# Reading a nanobody interface with a phage-related protein, mutation by mutation

The target is a phage-related protein, or possibly one domain of it: MYTVEFYETSAGESDVWDFLEELRLKSVTNKDARIQYNQMVFYIDLLSKNGTRMPDKITKNINEDIWELRPGNNRVFYFYYRDNTFVLLHHFRKKSMKTPSQEIERAKRERDDYKKRKDADKK

The starting binder is a 117-residue nanobody: QLQLVESGGGLVQAGGSMRLSCAASGFIGDYQMGWHRQAPGKQRELVAKIMVFLMNYDDSVKGRFTISRDNTKNTVYLQMNSLKVEDTAVYYCAARTLEDDKFVYYWGQGTQVTVSS

The two are predicted to dock like this:
């Protein structure tokens, strides 16, 4: 069983958490939001139970240690840190079969920021 | 208008435990529930938040504090273990929702937690 954390900027903003909350709050009156929310939560739960050993339609390594969770048409970048912890970085909506390089570079910056702040806390 | 009332605060020795409660006047399922705290002279900061079964904690309390909810009582809890002097603050219950595509907070009155050495 893995822990799943949500990346926060130094200002405390969390892209994936806020997106999930937005979907959940809208799901009362919006069927599409409800479907997306349920897919997101289900795939995050699969990640927490199975780690990265799942079919490509669920999760895939994209670049270096950056992985992509694939709930429906949404994509969530994440990485493994340590101590059985996955860190969800940000989400985007897939518009084509190719993952945009801009989103990969953002995910790398978020991963590096996370590691920098966590390593500083260890000292 | 959702109203939030905290209870359970007080004086506790370092290393001790305390459980805070937040009673809501309505259905908490329509909100993201959380706990914030404000120490003297500092800005209010997030301690923990909960969305159905997903939880997130500030690093300073991870492994020591646990947020939970009871939807049948419209109540949110904060179990605080291994308390430290630096945990001394006023603790506020918070409910967050969307209004006009912006996140909006409703706050309780706060409950004082004082940790003595």
């Amino acid at each position: 069983m893995y822990t799943v954390e949500f990346y926060e900027t130094s200002a405390g903003e969390s892209d994936v958490w806020d997106f999930l909350e937005e979907l959940r709050l809208k799901s009362v009156t919006n069927k599409d939001a409800r479907i997306q929310y349920n897919q997101m939560v289900f795939y995050i739960d699969l990640l927490s139970k199975n780690g990265t050993r799942m079919p490509d339609k669920i999760t895939k390594n994209i670049n270096e240690d950056i992985w992509e969770l694939r709930p429906g048409n949404n994509r969530v970048f994440y990485f493994y840190y340590r101590d059985n912890t996955f860190v969800l970085l940000h989400h985007f909506r897939k518009k084509s079969m190719k993952t945009p390089s801009q989103e990969i570079e953002r995910a790398k910056r978020e991963r590096d920021d996370y590691k920098k702040r966590k390593d500083a806390d260890k000292k | 208008q959702l109203q939030l009332v905290e209870s359970g605060g007080g004086l506790v020795q370092a290393g001790g435990s305390m459980r805070l409660s937040c009673a809501a006047s309505g259905f908490i399922g329509d909100y993201q529930m959380g706990w914030h705290r404000q120490a003297p002279g500092k800005q209010r900061e997030l301690v923990a938040k909960i969305m159905v079964f997903l939880m997130n904690y500030d690093d300073s309390v991870k492994g020591r504090f646990t947020i939970s909810r009871d939807n049948t009582k419209n109540t949110v809890y904060l179990q605080m273990n291994s308390l430290k002097v630096e945990d001394t603050a006023v603790y506020y219950c918070a409910a967050r929702t969307l209004e006009d595509d912006k996140f909006v907070y409703y706050w309780g009155q706060g409950t004082q937690v004082t940790v003595s050495s």

The site is mostly helical. Target residues Trp17 to Lys26 mix hydrophobic and charged side chains, with Tyr37, Val41 and Lys118 also on helices, Glu5 and Phe6 on a strand, and Glu8 in a loop. The nanobody meets this surface with its three binding loops, CDR1 to CDR3, and part of its framework. Numbering runs sequentially along each chain and follows no antibody scheme. Every structure and binding effect here comes from computation, not measurement.

## Met51Ile

Can isoleucine stand in for Met51 in CDR2? The predicted effect is strongly negative. Methionine nestles among target Trp17, Leu20, Glu21 and Arg24, whereas the mutant cannot be placed reliably on the target. A shorter side chain that branches near the backbone may fit this space poorly. The starting sequence remains the working design.

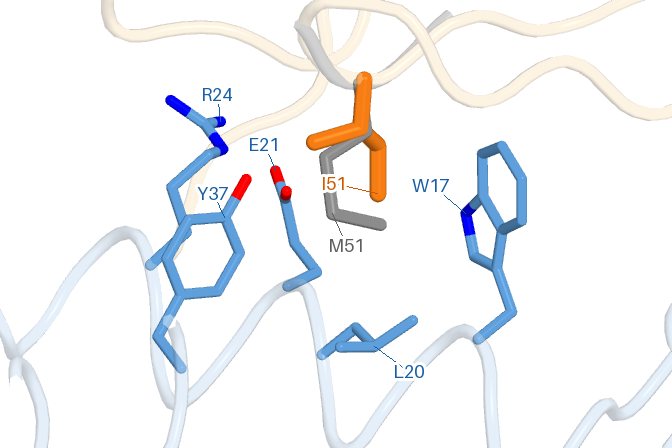
Met51Ile beside target Trp17, Leu20, Glu21 and Arg24, with the old side chain gray, the new one orange and target residues blue. Throughout, dashed lines are the polar contacts of just the one model drawn; only those that persist from model to model count as bonds in the text.

## Tyr31Phe and Asn56Arg

What happens when Tyr31Phe in CDR1 joins Asn56Arg in CDR2? The pair is predicted to be neutral and is not kept. Position 31 loses its backbone hydrogen bond to target Arg24. Position 56 trades a hydrogen bond with target Glu8 for a salt bridge, still resting against target Trp17. The changes may cancel, or each may matter little.

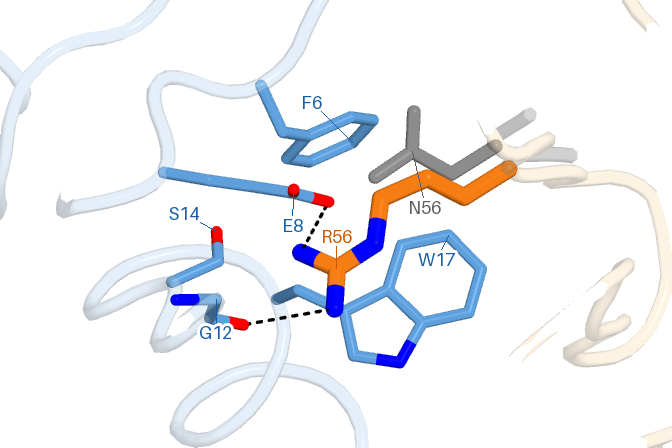
Asn56Arg near target Phe6, Glu8 and Trp17.

## Arg96Tyr

How does tyrosine fare in place of Arg96 in CDR3? It is computed to be highly unfavorable. Arginine forms salt bridges with target Asp18 and Glu21, about a helical turn apart, and no trustworthy binding mode emerges without it. This acidic patch probably needs a positive partner, which tyrosine cannot supply.

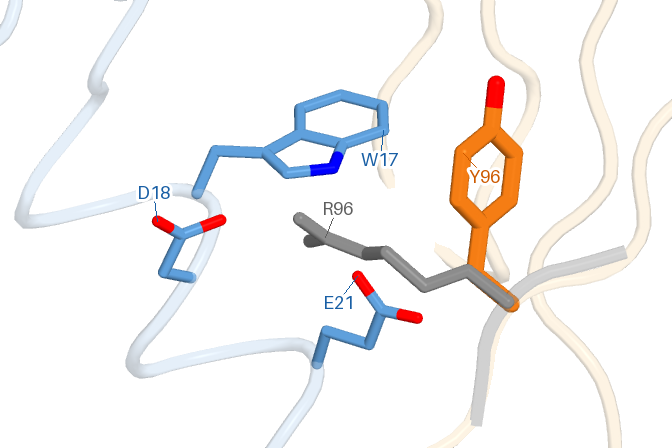
Arg96Tyr, laid onto the earlier design's pose, with target Trp17, Asp18 and Glu21.

## Tyr31His and Met51Ile

What if Met51Ile comes with Tyr31His? The combination is predicted to be deleterious. In the working design, Tyr31 makes a backbone hydrogen bond to target Arg24 and Met51 lies against the same residue. The mutant's placement is too uncertain to say what replaces these contacts. Isoleucine is the likelier cause, given its effect alone.

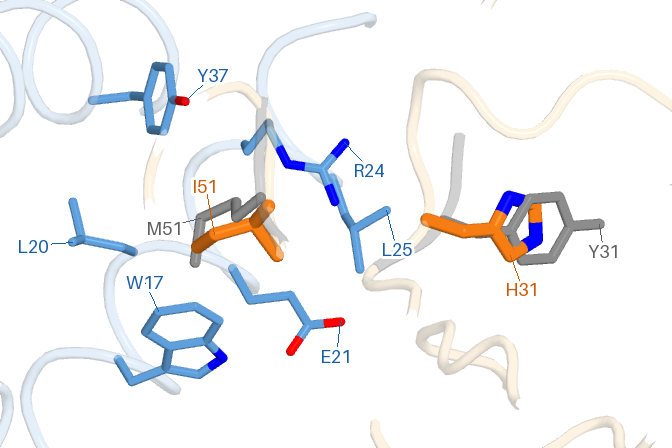
Met51Ile and Tyr31His among target Trp17, Glu21, Arg24 and Leu25.

## Lys49Asp

What does reversing a CDR2 charge with Lys49Asp do? It has a large negative predicted effect. Lysine pairs with target Glu8 and lies along target Trp17, while the mutant yields no dependable complex. Aspartate would plausibly repel the glutamate and be too short to cover the tryptophan ring.

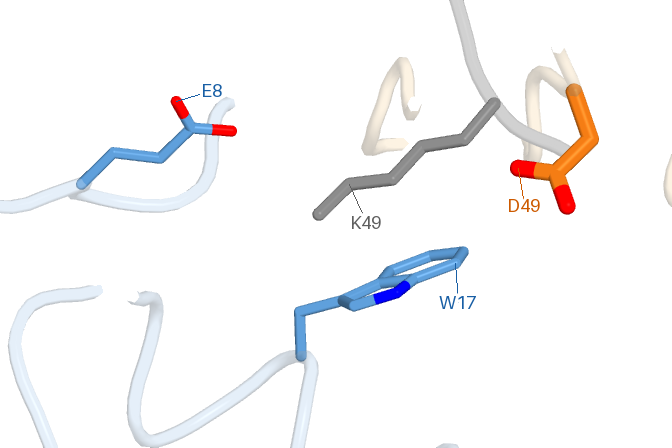
Lys49Asp with target Glu8 and Trp17.

## Thr97Ile and Leu98Ile

How does CDR3 respond to Thr97Ile plus Leu98Ile? This design is computed to be very unfavorable. Thr97 only grazes target Leu25, but Leu98 sits against both that leucine and target Glu22. The new contacts cannot be read with confidence. Altered branching may spoil the loop's fit, though neither mutation can be blamed separately.

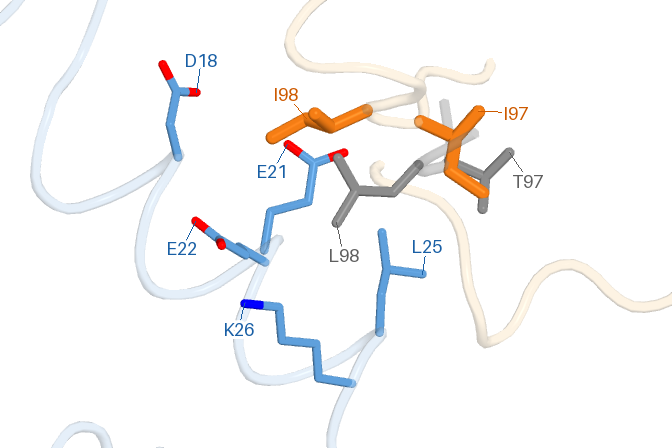
Leu98Ile and Thr97Ile facing target Glu22, Leu25 and Lys26.

## Asp101Tyr

What about Asp101Tyr, further along CDR3? The predicted effect is negative. Aspartate lies at the edge of contact with target Lys26, and tyrosine finds no lasting partner. Meanwhile, a backbone hydrogen bond to target Arg24 shifts from binder Tyr31 to Asp30. Even a loose attraction between opposite charges may be worth having here.

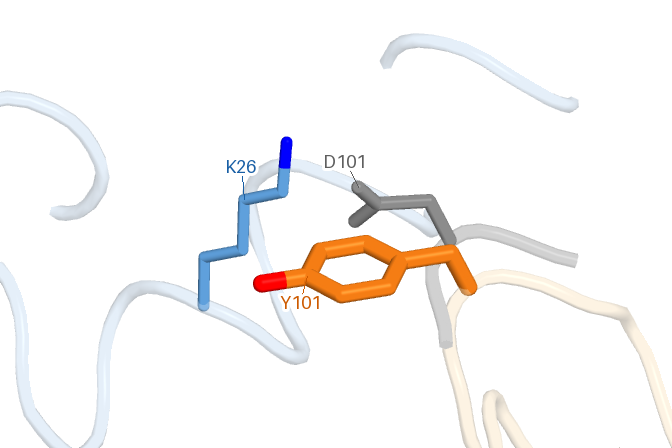
Asp101Tyr near target Lys26.

## Val52Asp

What follows when Val52Asp puts a charge into CDR2? The mutation is predicted to be strongly beneficial. Valine leans on target Arg24, whereas aspartate hydrogen-bonds to target Tyr37, although binder Tyr31 loses its backbone bond to the arginine. A carboxylate seems better suited than a hydrophobic group to a spot between a hydroxyl and a positive charge. Val52Asp enters the working design.

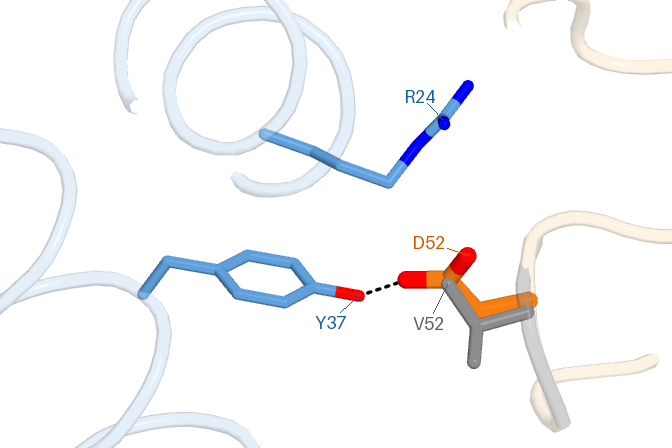
Val52Asp with target Arg24 and Tyr37.

## Ile28Asp and Asn56Ser

How do Ile28Asp in CDR1 and Asn56Ser in CDR2 fare together? They are computed to be favorable, and both are carried forward. Position 28 has no stable target contact before or after. Asn56, which in the working design touches target Phe6 and Trp17 and bonds to the Phe6 backbone, becomes a serine touching only Trp17. Binder Asp30 gains a salt bridge to target Arg24 as binder Gly29 loses its backbone bond there. The benefit may therefore be indirect, and it cannot be assigned to either mutation.

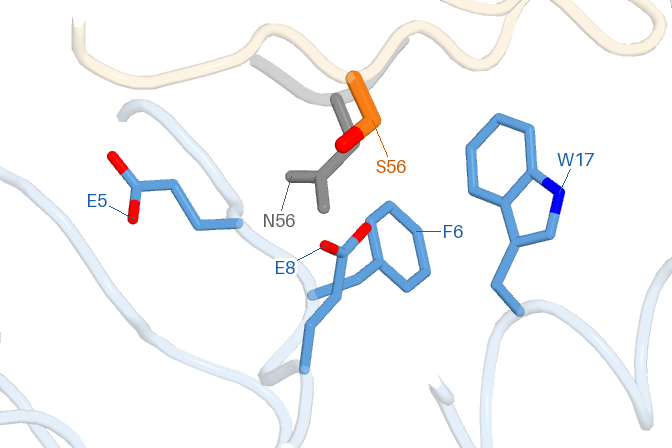
Asn56Ser beside target Phe6, Glu8 and Trp17.

## Met55Tyr

Does an aromatic ring in place of Met55 in CDR2 make a difference? The predicted effect is neutral. Both methionine and tyrosine merely brush target Phe6 and Trp17, so the ring appears to add nothing. The working design keeps methionine.

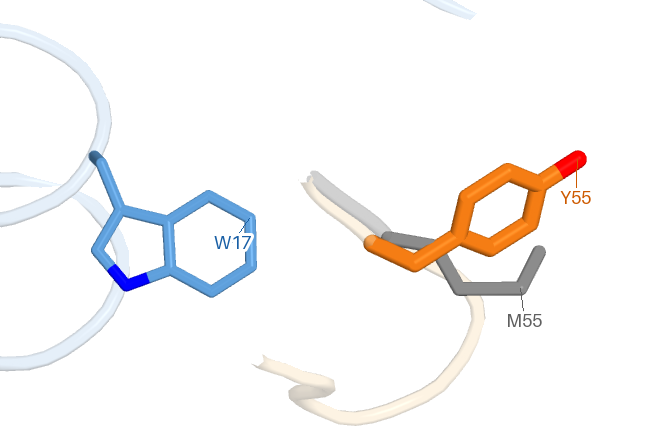
Met55Tyr near target Trp17.

## Met55Trp and Thr97Leu

What about a larger ring, Met55Trp, together with Thr97Leu? This pair is predicted to be deleterious. Both positions stay peripheral, 55 near target Phe6 and Trp17, and 97 near target Leu25, though it no longer skims Glu21. Binder Asp52 even gains a salt bridge with target Arg24, so the contacts do not explain the result.

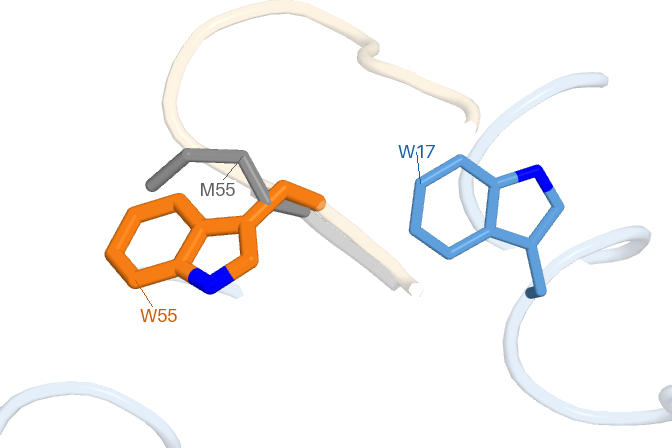
Met55Trp near target Trp17.

## Gln32Gly

What happens when Gln32Gly removes a CDR1 side chain? The predicted effect is positive, and glycine joins the working design. Glutamine hydrogen-bonds to target Trp17 and presses against Glu21, while glycine hardly reaches the target. Other binder residues gain, however: Asp30 meets target Leu25, Met51 reaches target Tyr37, and Asp52 forms a salt bridge with target Arg24. Removing bulk seems to let the loops settle more snugly.

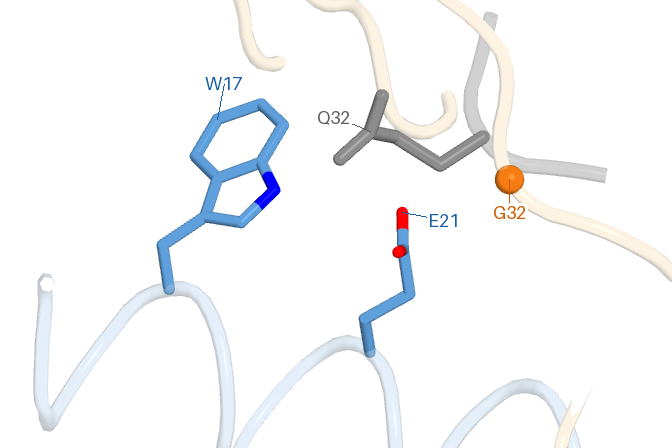
Gln32Gly with target Trp17 and Glu21.

## Asp30Trp and Tyr31Leu

How does a more hydrophobic CDR1, with Asp30Trp and Tyr31Leu, compare? It is computed to be about equivalent and is not adopted. Trp30 gives up the salt bridge to target Arg24 but spreads over target Glu21, Arg24 and Leu25, while position 31 stays marginal. Added packing may offset the lost charge pair.

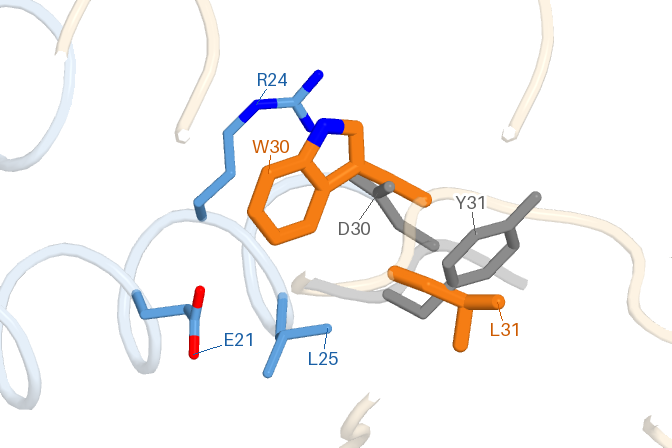
Asp30Trp and Tyr31Leu beside target Glu21, Arg24 and Leu25.

## Gly32Glu

What does Gly32Glu do in CDR1? It is predicted to be deleterious. Glutamate recovers glutamine's contacts and adds a backbone hydrogen bond to target Glu21, but brings its negative charge close to that acid. The contacts that binder Asp30, Met51 and Asp52 gain with glycine all disappear, supporting the idea that a long side chain here obstructs its neighbors.

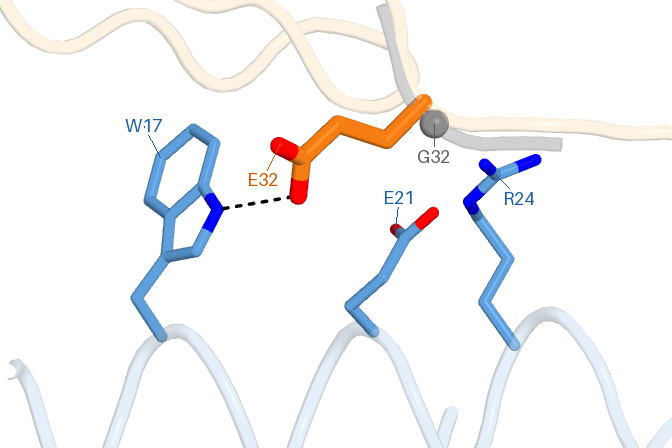
Gly32Glu with target Trp17, Glu21 and Arg24.

## Met51Phe

How does phenylalanine compare with Met51? The predicted effect is negative. The ring touches the same target residues as methionine, namely Trp17, Leu20, Glu21, Arg24 and Tyr37, so contacts alone do not account for the difference. A rigid ring may adapt to the space less well than a flexible chain.

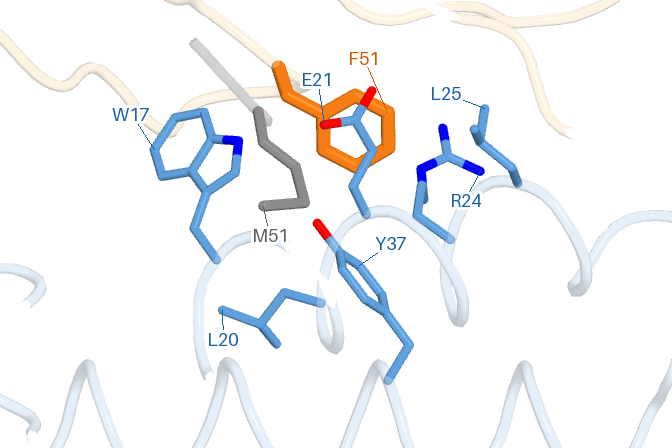
Met51Phe among target Trp17, Leu20, Glu21, Arg24 and Tyr37.

## Met51Ser

What if Met51Ser makes this position small and polar? The design is computed to be unfavorable. Serine hydrogen-bonds to target Glu21 and Arg24 but retains packing only with Trp17. Salt bridges from binder Asp52 to target Arg24 and from binder Arg96 to target Glu21 also vanish. The new bonds apparently cannot repay these losses.

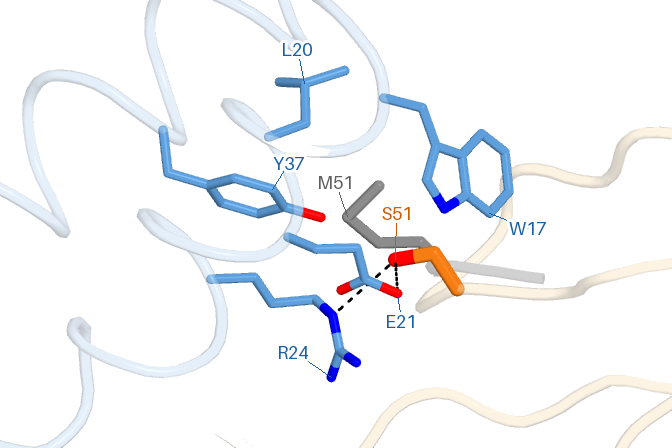
Met51Ser with target Trp17, Glu21 and Arg24.

## Asp30Tyr

What comes of Asp30Tyr in CDR1? It is predicted to be neutral, so aspartate stays. Tyrosine lies against target Arg24 and Leu25 in place of the salt bridge. Elsewhere, binder Phe103 trades target Glu21 for Leu25, and binder Asp101 loses its bridge to target Lys26. Position 30 seems to accept either an acid or an aromatic ring.

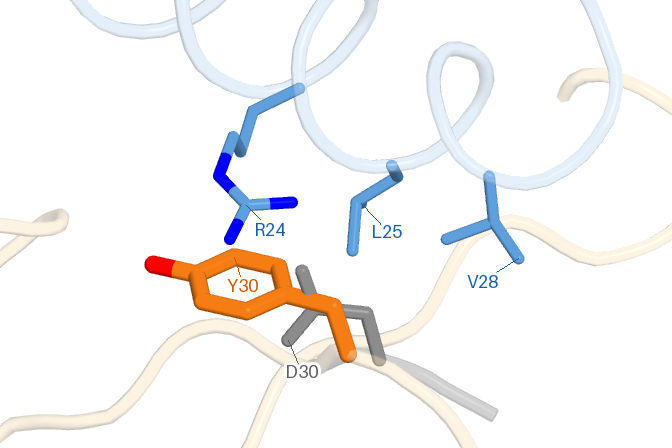
Asp30Tyr near target Arg24, Leu25 and Val28.

## Met51Val

How does a small hydrophobic side chain, Met51Val, perform? Its predicted effect is negative. Valine keeps contact with target Trp17, Glu21 and Arg24 but misses Leu20 and Tyr37. Binder Leu54 shifts from target Phe6 to target Leu20 and Val41. Taken with isoleucine, phenylalanine and serine, this suggests that the site prefers methionine's combination of reach, flexibility and hydrophobicity.

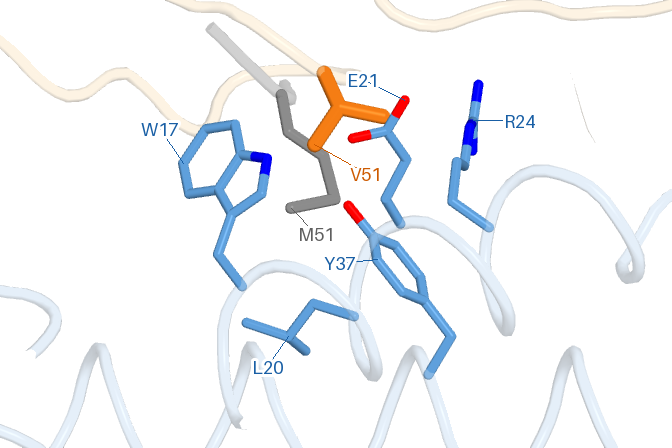
Met51Val among target Trp17, Leu20, Glu21, Arg24 and Tyr37.

## What this target wants from a binder

The best design carries Ile28Asp, Gln32Gly, Val52Asp and Asn56Ser. It has a confidently modelled interface and is computed to be far more favorable than the start.

Its sequence is: QLQLVESGGGLVQAGGSMRLSCAASGFDGDYGMGWHRQAPGKQRELVAKIMDFLMSYDDSVKGRFTISRDNTKNTVYLQMNSLKVEDTAVYYCAARTLEDDKFVYYWGQGTQVTVSS

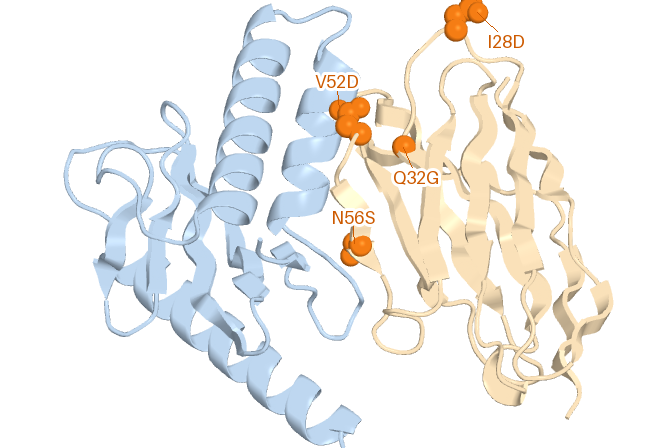
The whole final complex, with the target pale blue, the binder pale orange and side chains that differ from the start as orange spheres.

The predictions favor a flexible hydrophobic center surrounded by matched charges. Binder Met51 fills the space among target Trp17, Leu20, Glu21, Arg24 and Tyr37. Around it, they favor lysine at 49 for target Glu8, arginine at 96 for target Asp18 and Glu21, aspartate at 52 for target Arg24 and Tyr37, and aspartate at 101 for target Lys26. Glycine at 32 appears to make room for its neighbors, while Asp28 and Ser56 are supported only as a pair. Binder Phe53, Leu54, Leu98 and Phe103 supply further packing, although none is tested alone.

Binder position 30 tolerates an acid or an aromatic ring, and 55 accepts methionine or tyrosine. The predictions argue against branched, aromatic or small polar replacements at 51, long side chains at 32, paired isoleucines at 97 and 98, and removing or reversing the charges at 49, 96 and 101. They favor the fit of the interface as a whole, even when that leaves one residue with fewer contacts of its own.